The target is a histidine kinase from Gammaproteobacteria, possibly a single domain of it.

Target sequence: MTEQTPILADQLHQWLQNAGIEYYVCSHCNGLHLTDLQSLNGVVESRLFLEDWGLLLSTEFVVRPTALLPLAAELGRLNASYPTLKQFLDIVDDAMPQLVAGATILTGAGMSEQQFELFVVTARDLMMRLAQELEQLDYLLPEEGETSRPNRQFH

Starting minibinder: NTKEMLLEAIFKFYIILISDASKEEKIEELKKAYEENVKDFKSEKSRKLLKKIYEWFLEDIKKQ

Structure prediction before any mutation:
């Protein structure tokens, strides 16, 4: 019988600190917010979650409404170009449309700190590359703090 | 159900954006489509969202 070593929340904190990856926690969710990814244009949240089955790094991009249909048409290609990411559009009643990209790894057989660092750094780098491509395609909504341009343009 | 209405509105706005109409015609068509669709949204939050989406489409038309 293979002995499994579950990953504890305190261990994630220690491993992120050792890797020099800046993060914070908030009162509203179970995730560790990755500051580097959240600083990118068009990223709403980027969070590392500890699940029963393993780790999920999830990044949420706010899509320009005018790009929703073009992005939907390209989604198959984008998933093929980033084969270790799962990407989908998330349309909810009260928010601008989002593209969600998730990276996952199973940890049921255990995980070393080196494997954790490889996973998180690789996933972060792929998310950054995806963010760059979405920016080049002009699919991302500018951050709210930079502009409320539609209202000013009507004046 | 609100998701479906939002998608329908975005689709209508997108069709206007990519049409062969003049910029001035697109602006008028977009305003009409917005006014027709906003009536079906019941909450203030969803109406504010639709207005924001409409304004993004209007900005893109003006840049053409």
């Amino acid at each position: 019988m293979t002995e499994q070593t579950p990953i504890l929340a305190d261990q994630l904190h220690q491993w992120l600190q050792n890797a020099g990856i800046e993060y914070y926690v908030c009162s509203h969710c179970n995730g560790l917010h990755l500051t580097d990814l959240q600083s990118l244009n068009g990223v709403v949240e980027s969070r590392l979650f500890l699940e029963d089955w393993g780790l999920l790094l999830s990044t949420e991009f706010v899509v320009r409404p005018t790009a929703l249909l073009p992005l939907a048409a390209e989604l198959g290609r984008l998933n093929a170009s980033y084969p270790t990411l799962k990407q989908f559009l998330d349309i909810v009643d009260d928010a601008m449309p989002q593209l969600v990209a998730g990276a996952t790894i199973l940890t049921g057989a255990g995980m070393s700190e080196q494997q954790f660092e490889l996973f998180v750094v690789t996933a972060r780098d792929l998310m950054m590359r995806l963010a760059q491509e979405l920016e080049q395609l002009d699919y991302l909504l500018p951050e709210e703090g930079e502009t409320s341009r539609p209202n000013r343009q009507f004046h | 159900n609100t998701k479906e209405m939002l998608l329908e509105a975005i689709f209508k706005f997108y069709i206007i954006l990519i049409s062969d109409a003049s910029k001035e015609e697109k602006i008028e068509e977009l305003k009409k489509a917005y006014e027709e669709n906003v009536k079906d949204f019941k909450s203030e939050k969803s109406r504010k969202l639709l207005k924001k989406i409409y304004e993004w489409f209007l900005e893109d038309i003006k840049k053409q």

All structures and binding changes here are computed predictions, not measurements.

## Mutant 1: F57T

The call for F57T was that predicted binding went down against the baseline, the starting design. Phe57, on the binder's third helix, had packed against the target's Pro65 and Thr66. The mutant could not be placed reliably, perhaps because threonine is too small to cover that surface.

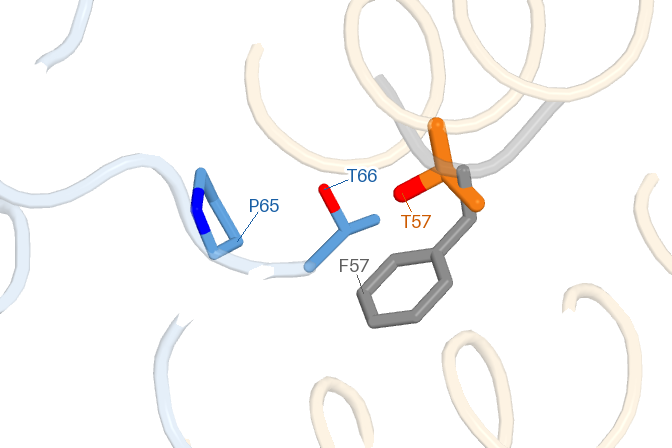
F57T beside the target's Pro65 and Thr66, with the old side chain gray, the new one orange and target residues blue. Only one of the repeated predictions is pictured each time, with dashes for its possible hydrogen bonds; the description keeps to bonds found in a majority of the models.

## Mutant 2: I53F/D60E

Engineered into the baseline, I53F/D60E loosened predicted binding sharply, leaving the binder's placement uncertain. In helix 3, Ile53 had rested on the target's Pro65 and Met96, while Asp60 had hydrogen-bonded to its Thr66. Both replacements are larger, and either could have spoiled the fit.

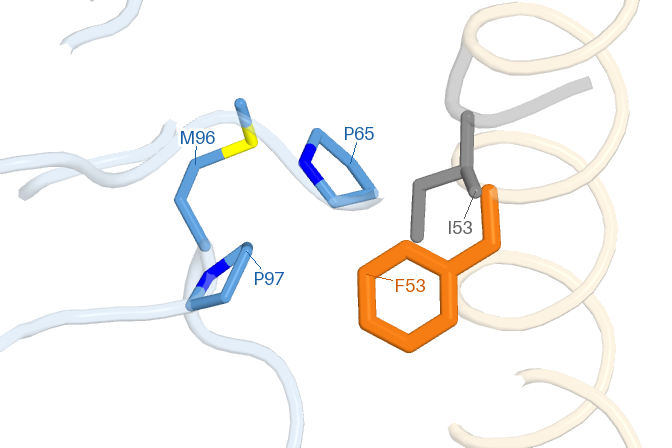
I53F near the target's Pro65, Met96 and Pro97.

## Mutant 3: K45R

When K45R was applied, modelled binding stayed flat and the baseline stood. Arginine lay against the target's Asp94 just as lysine had in helix 3, keeping a positive charge beside that acid.

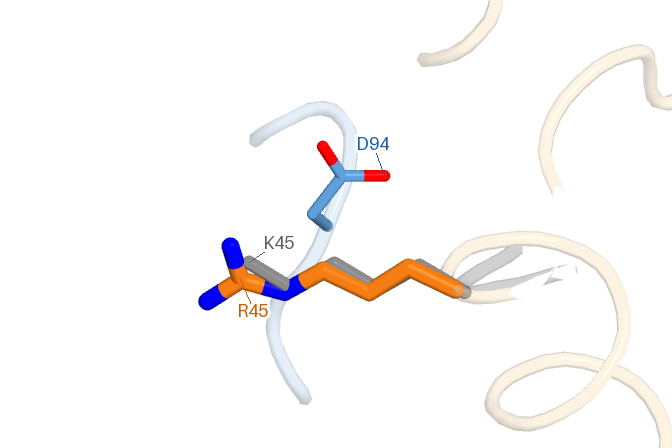
K45R next to the target's Asp94.

## Mutant 4: I10A/K45E

Consider I10A/K45E: expected affinity fell far below the baseline, and no dependable complex emerged. Alanine shortened helix 1's Ile10, which had touched the target's Leu68, and glutamate put a negative charge where Lys45 had met the target's Asp94. This mutant alone could not separate the two effects.

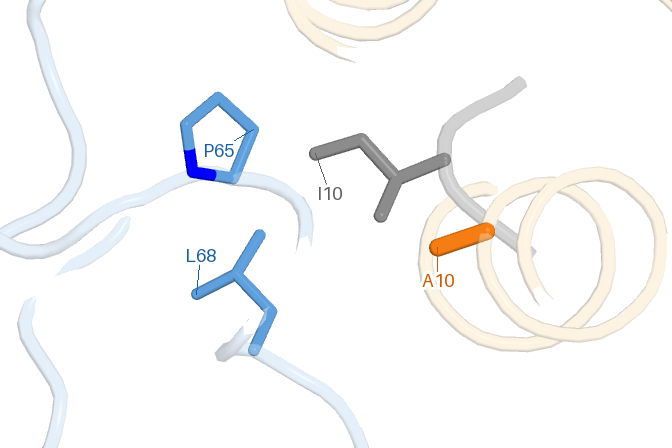
I10A by the target's Pro65 and Leu68.

## Mutant 5: F57Y

Once F57Y was made, the predicted interaction was undermined. Tyrosine kept the packing on the target's Pro65 and Thr66 and added a hydrogen bond to the Pro65 backbone. The binder's Lys45 and Asp60 also gained salt bridges to Asp94 and Arg64, respectively, but its Ile53 lost contact with Met96. Possibly that nonpolar contact was worth more than the polar gains.

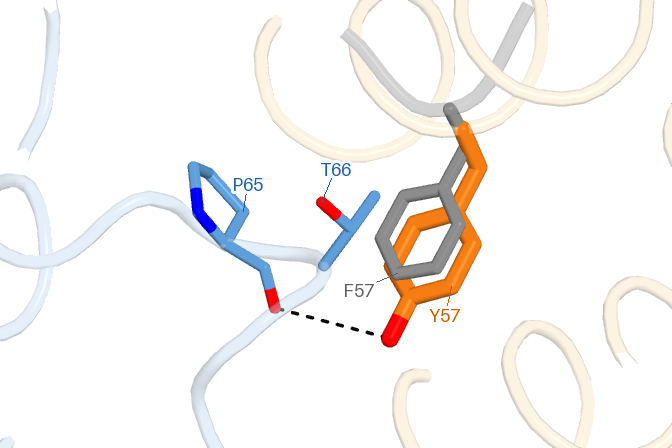
F57Y against the target's Pro65 and Thr66.

## Mutant 6: D60N

Computed against the baseline, D60N was flat for binding and was not kept. The similarly sized asparagine still touched the target's Thr66 but lost the hydrogen bond, so neither that bond nor the negative charge seemed essential.

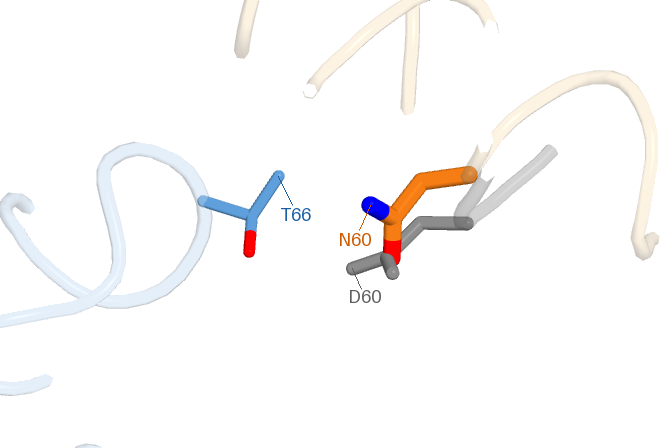
D60N beside the target's Thr66.

## Mutant 7: F57Q/K62W

For F57Q/K62W, predicted binding was far down, with no trustworthy docking arrangement. Glutamine replaced the ring covering the target's Pro65 and Thr66, whereas Lys62, late in helix 3, had made no stable contact. The earlier changes at 57 made glutamine the likelier cause, though it was not isolated.

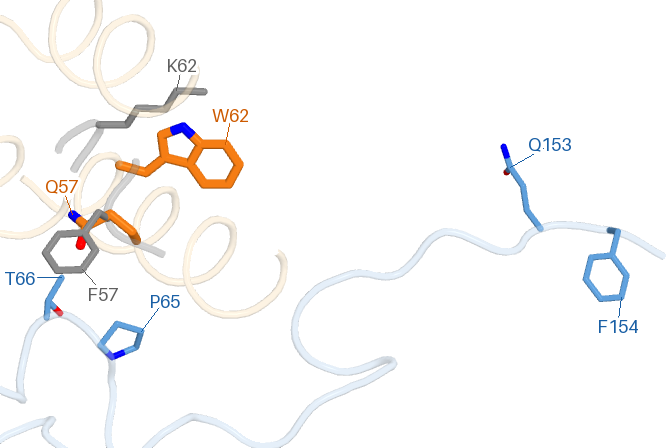
F57Q/K62W with the target's Pro65, Thr66, Gln153 and Phe154.

## Mutant 8: I10F

Introducing I10F greatly loosened modelled binding and left the complex poorly defined. Phenylalanine is hydrophobic too, but its rigid ring may not have fitted where isoleucine met the target's Leu68.

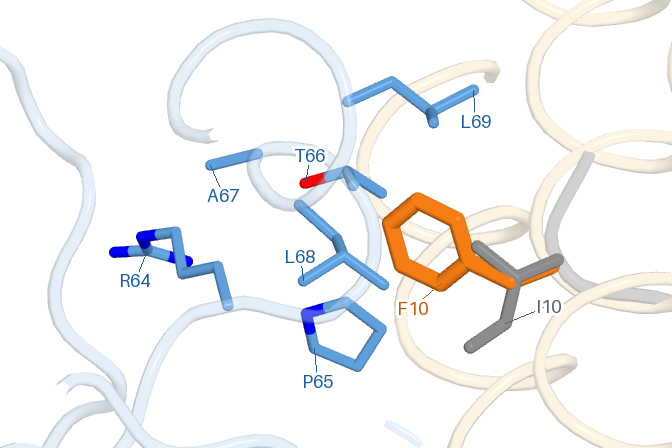
I10F laid onto the earlier design's pose, near target residues Arg64 through Leu69.

## Mutant 9: D60Q

With D60Q applied, expected binding dropped steeply, and the binder found no convincing position. Asparagine had been tolerated against the target's Thr66, and glutamine is just one methylene longer, which pointed to length as the problem.

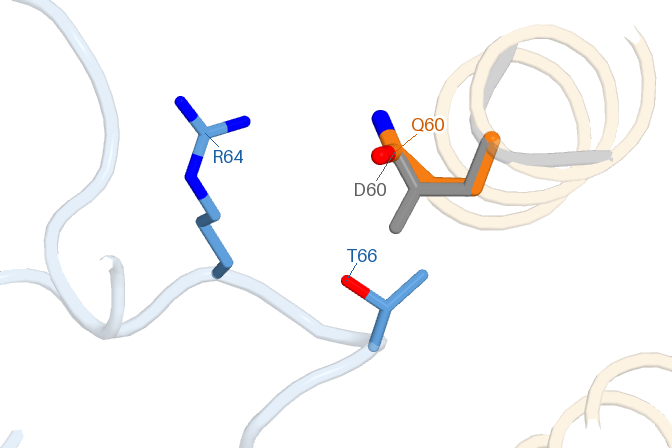
D60Q laid onto the earlier design's pose, beside the target's Arg64 and Thr66.

## Mutant 10: F57V/D60L

Take F57V/D60L: predicted affinity was much lower than the baseline's, and the geometry was unresolved. Valine removed the ring over the target's Pro65 and Thr66, while leucine removed the polar group facing Thr66. Either or both could have been responsible.

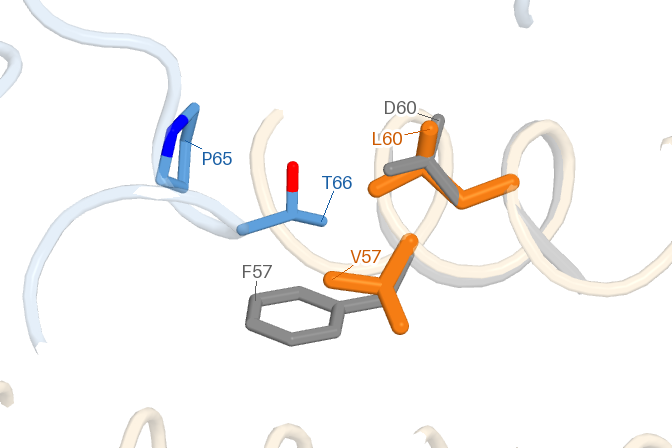
F57V/D60L laid onto the earlier design's pose, by the target's Pro65 and Thr66.

## Mutant 11: T2S/I53R

After T2S/I53R, the modelled interaction was badly undermined, with no reliable bound structure. Thr2, at the start of helix 1, had touched the target's Asp93, and serine only trims a methyl group. Arginine was the stronger suspect, bringing charge to the nonpolar site on the target's Pro65 and Met96, but it was not tested alone.

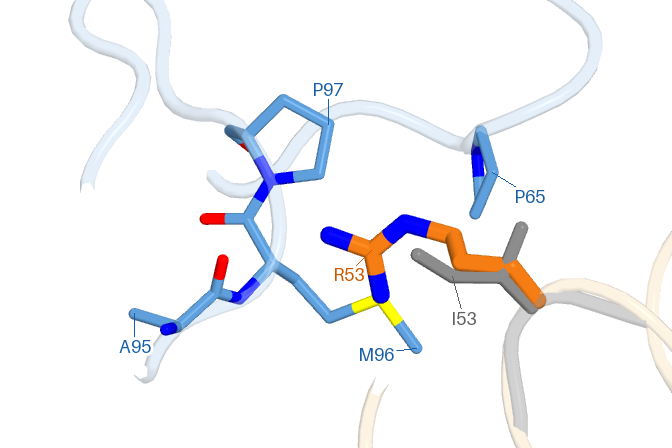
I53R laid onto the earlier design's pose, near the target's Pro65, Ala95, Met96 and Pro97.

## Mutant 12: S43R

Computed against the baseline, S43R came out positive for binding. Ser43, in the loop before helix 3, had made no lasting target contact. The long, positive arginine formed a salt bridge with the target's Asp94, and the binder's Ser46 gained a hydrogen bond to the same residue. That acidic loop apparently welcomed extra partners, and this mutant became the baseline.

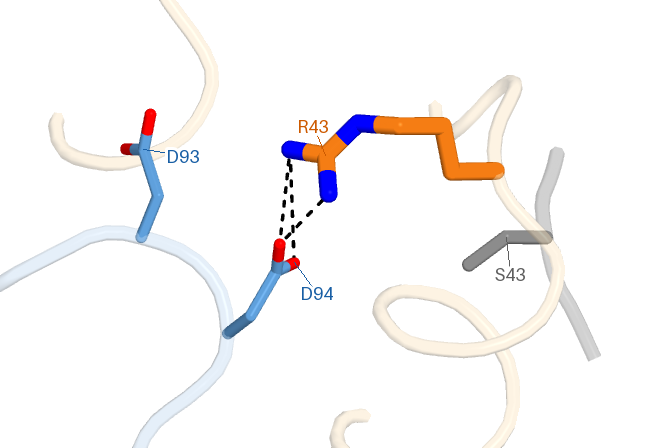
S43R next to the target's Asp93 and Asp94.

## Mutant 13: L6Y/K52R

The verdict on L6Y/K52R was that predicted binding went up. In helix 1, Leu6 had grazed the target's Val92 and Ala95, while tyrosine brushed Val92, Asp93 and Asp94. In helix 3, Arg52 lay on the target's Met96 as lysine had. These small shifts did not clearly explain the gain or say which change supplied it. Both joined S43R in the baseline.

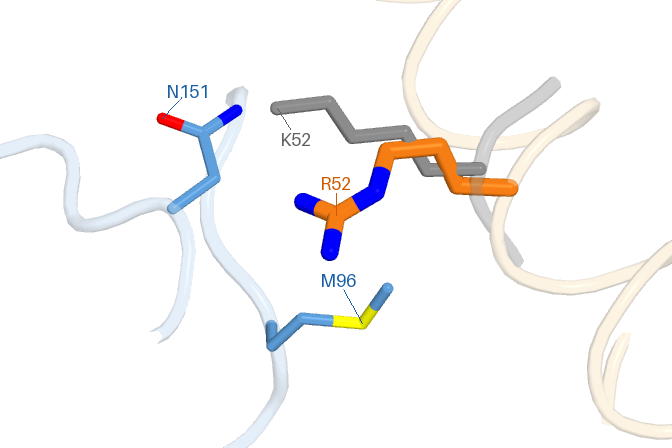
K52R near the target's Met96 and Asn151.

## Mutant 14: I10A

Built into the new baseline, I10A alone severely loosened predicted binding, and the binding mode became uncertain. Alanine probably could not reach the target's Leu68 as isoleucine had. Together with I10F, this suggested a site with a narrow size tolerance.

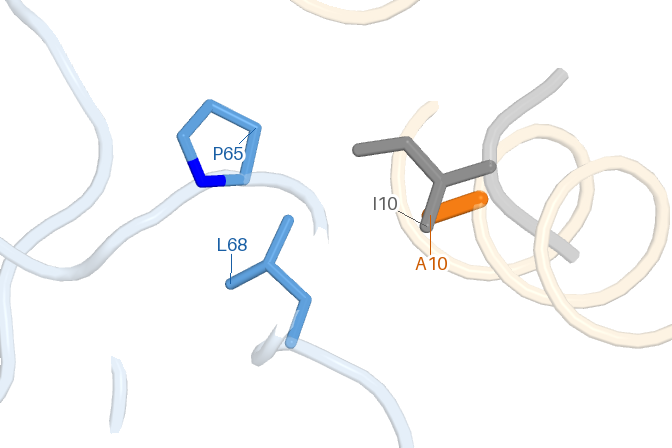
I10A with the target's Pro65 and Leu68.

## Mutant 15: F57M

When F57M was applied, computed binding went far down, without a credible placement on the target. Methionine is nonpolar but flexible, and likely a poor substitute for a flat ring against the target's Pro65 and Thr66. Since tyrosine had also fallen short, the site seemed to prefer an unsubstituted ring.

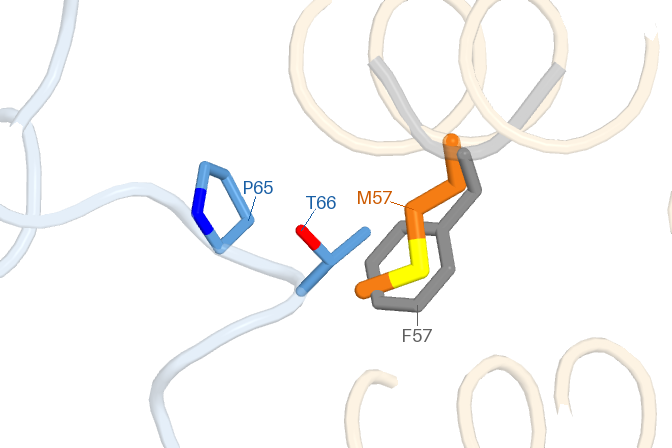
F57M beside the target's Pro65 and Thr66.

## Mutant 16: L49F

Consider L49F: expected affinity was greatly lowered relative to the baseline. From helix 3, phenylalanine touched the target's Asp94, Ala95 and Met96 as leucine had, and the binder's Tyr6 settled onto Asp94. However, its Ile53 lost Met96, as had happened with F57Y. The larger ring may have disturbed that neighboring contact.

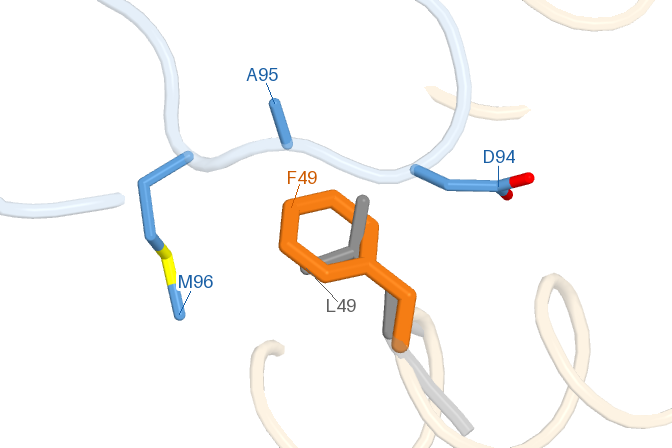
L49F against the target's Asp94, Ala95 and Met96.

## Mutant 17: W56I

Once W56I was made, the predicted interaction was strengthened. Trp56, in helix 3, had spanned the target's Arg64, Pro65, Leu141 and Pro142. Isoleucine kept Pro65 and Leu141, gave up the other two and picked up Met96. Elsewhere, the binder's Leu17 reached Thr66 and its Asp60 formed a salt bridge with Arg64. The smaller side chain may have let the helices seat better, and W56I entered the baseline.

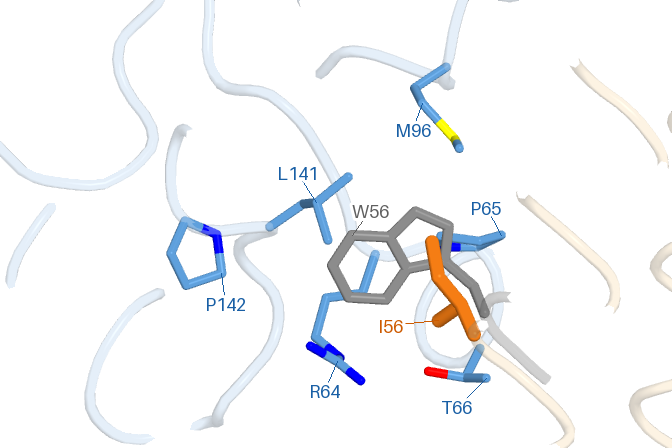
W56I among the target's Arg64, Pro65, Thr66, Met96, Leu141 and Pro142.

## Mutant 18: K3R/D40K

Computed against the baseline, K3R/D40K was flat for binding, and neither change was kept. Like lysine, Arg3 in helix 1 packed on the target's Ile91 and made a backbone hydrogen bond to Asp93, a kind of bond that depends little on the side chain. Position 40, in helix 2, had no consistent target contact before or after.

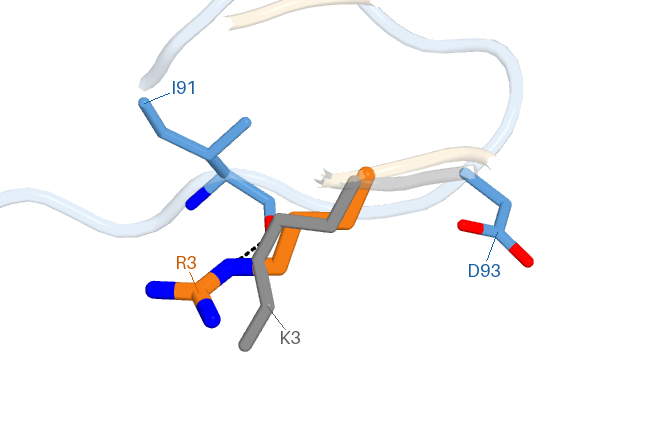
K3R beside the target's Ile91 and Asp93.

## What this target wants

The best design was mutant 17, carrying L6Y/S43R/K52R/W56I. Its predicted binding was far better than the start's, with a confidently modelled interface.

Final sequence: NTKEMYLEAIFKFYIILISDASKEEKIEELKKAYEENVKDFKREKSRKLLKRIYEIFLEDIKKQ

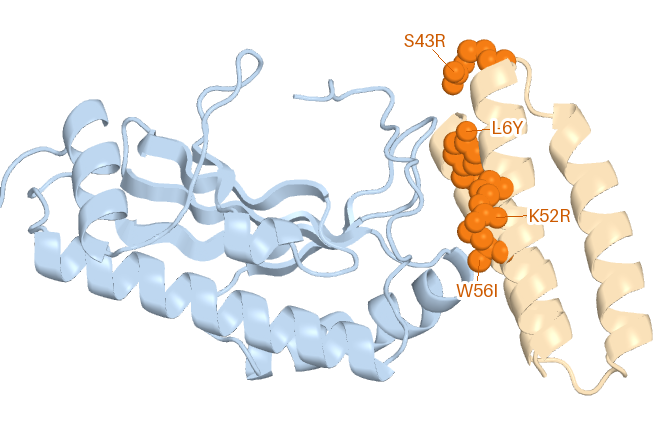
The final complex, with the target pale blue, the binder pale orange and side chains that differ from the start as orange spheres.

The predictions favored closely fitted nonpolar side chains around the target's Pro65, Leu68 and Met96: isoleucine at binder positions 10, 53 and 56, leucine at 49 and phenylalanine at 57. The binder's Phe11 and Tyr14 covered Leu69, with Tyr14 also on Pro70, though neither was varied.

Around that core, the predictions favored positive and hydrogen-bonding partners for the target's acids. In the final model, the binder's Arg43, Lys45, Ser46 and Tyr6 surrounded Asp94, and its Arg52 formed a salt bridge with Glu144, although Tyr6 and Arg52 were only tested together. Position 60, facing the target's Arg64 and Thr66, suited a short polar residue, either aspartate or asparagine.

The changes to avoid, by these predictions, were shrinking or enlarging Ile10, enlarging Leu49, replacing Phe57 and lengthening residue 60. Bulk or charge at 53 and an acid at 45 were also suspect, but appeared only alongside other changes.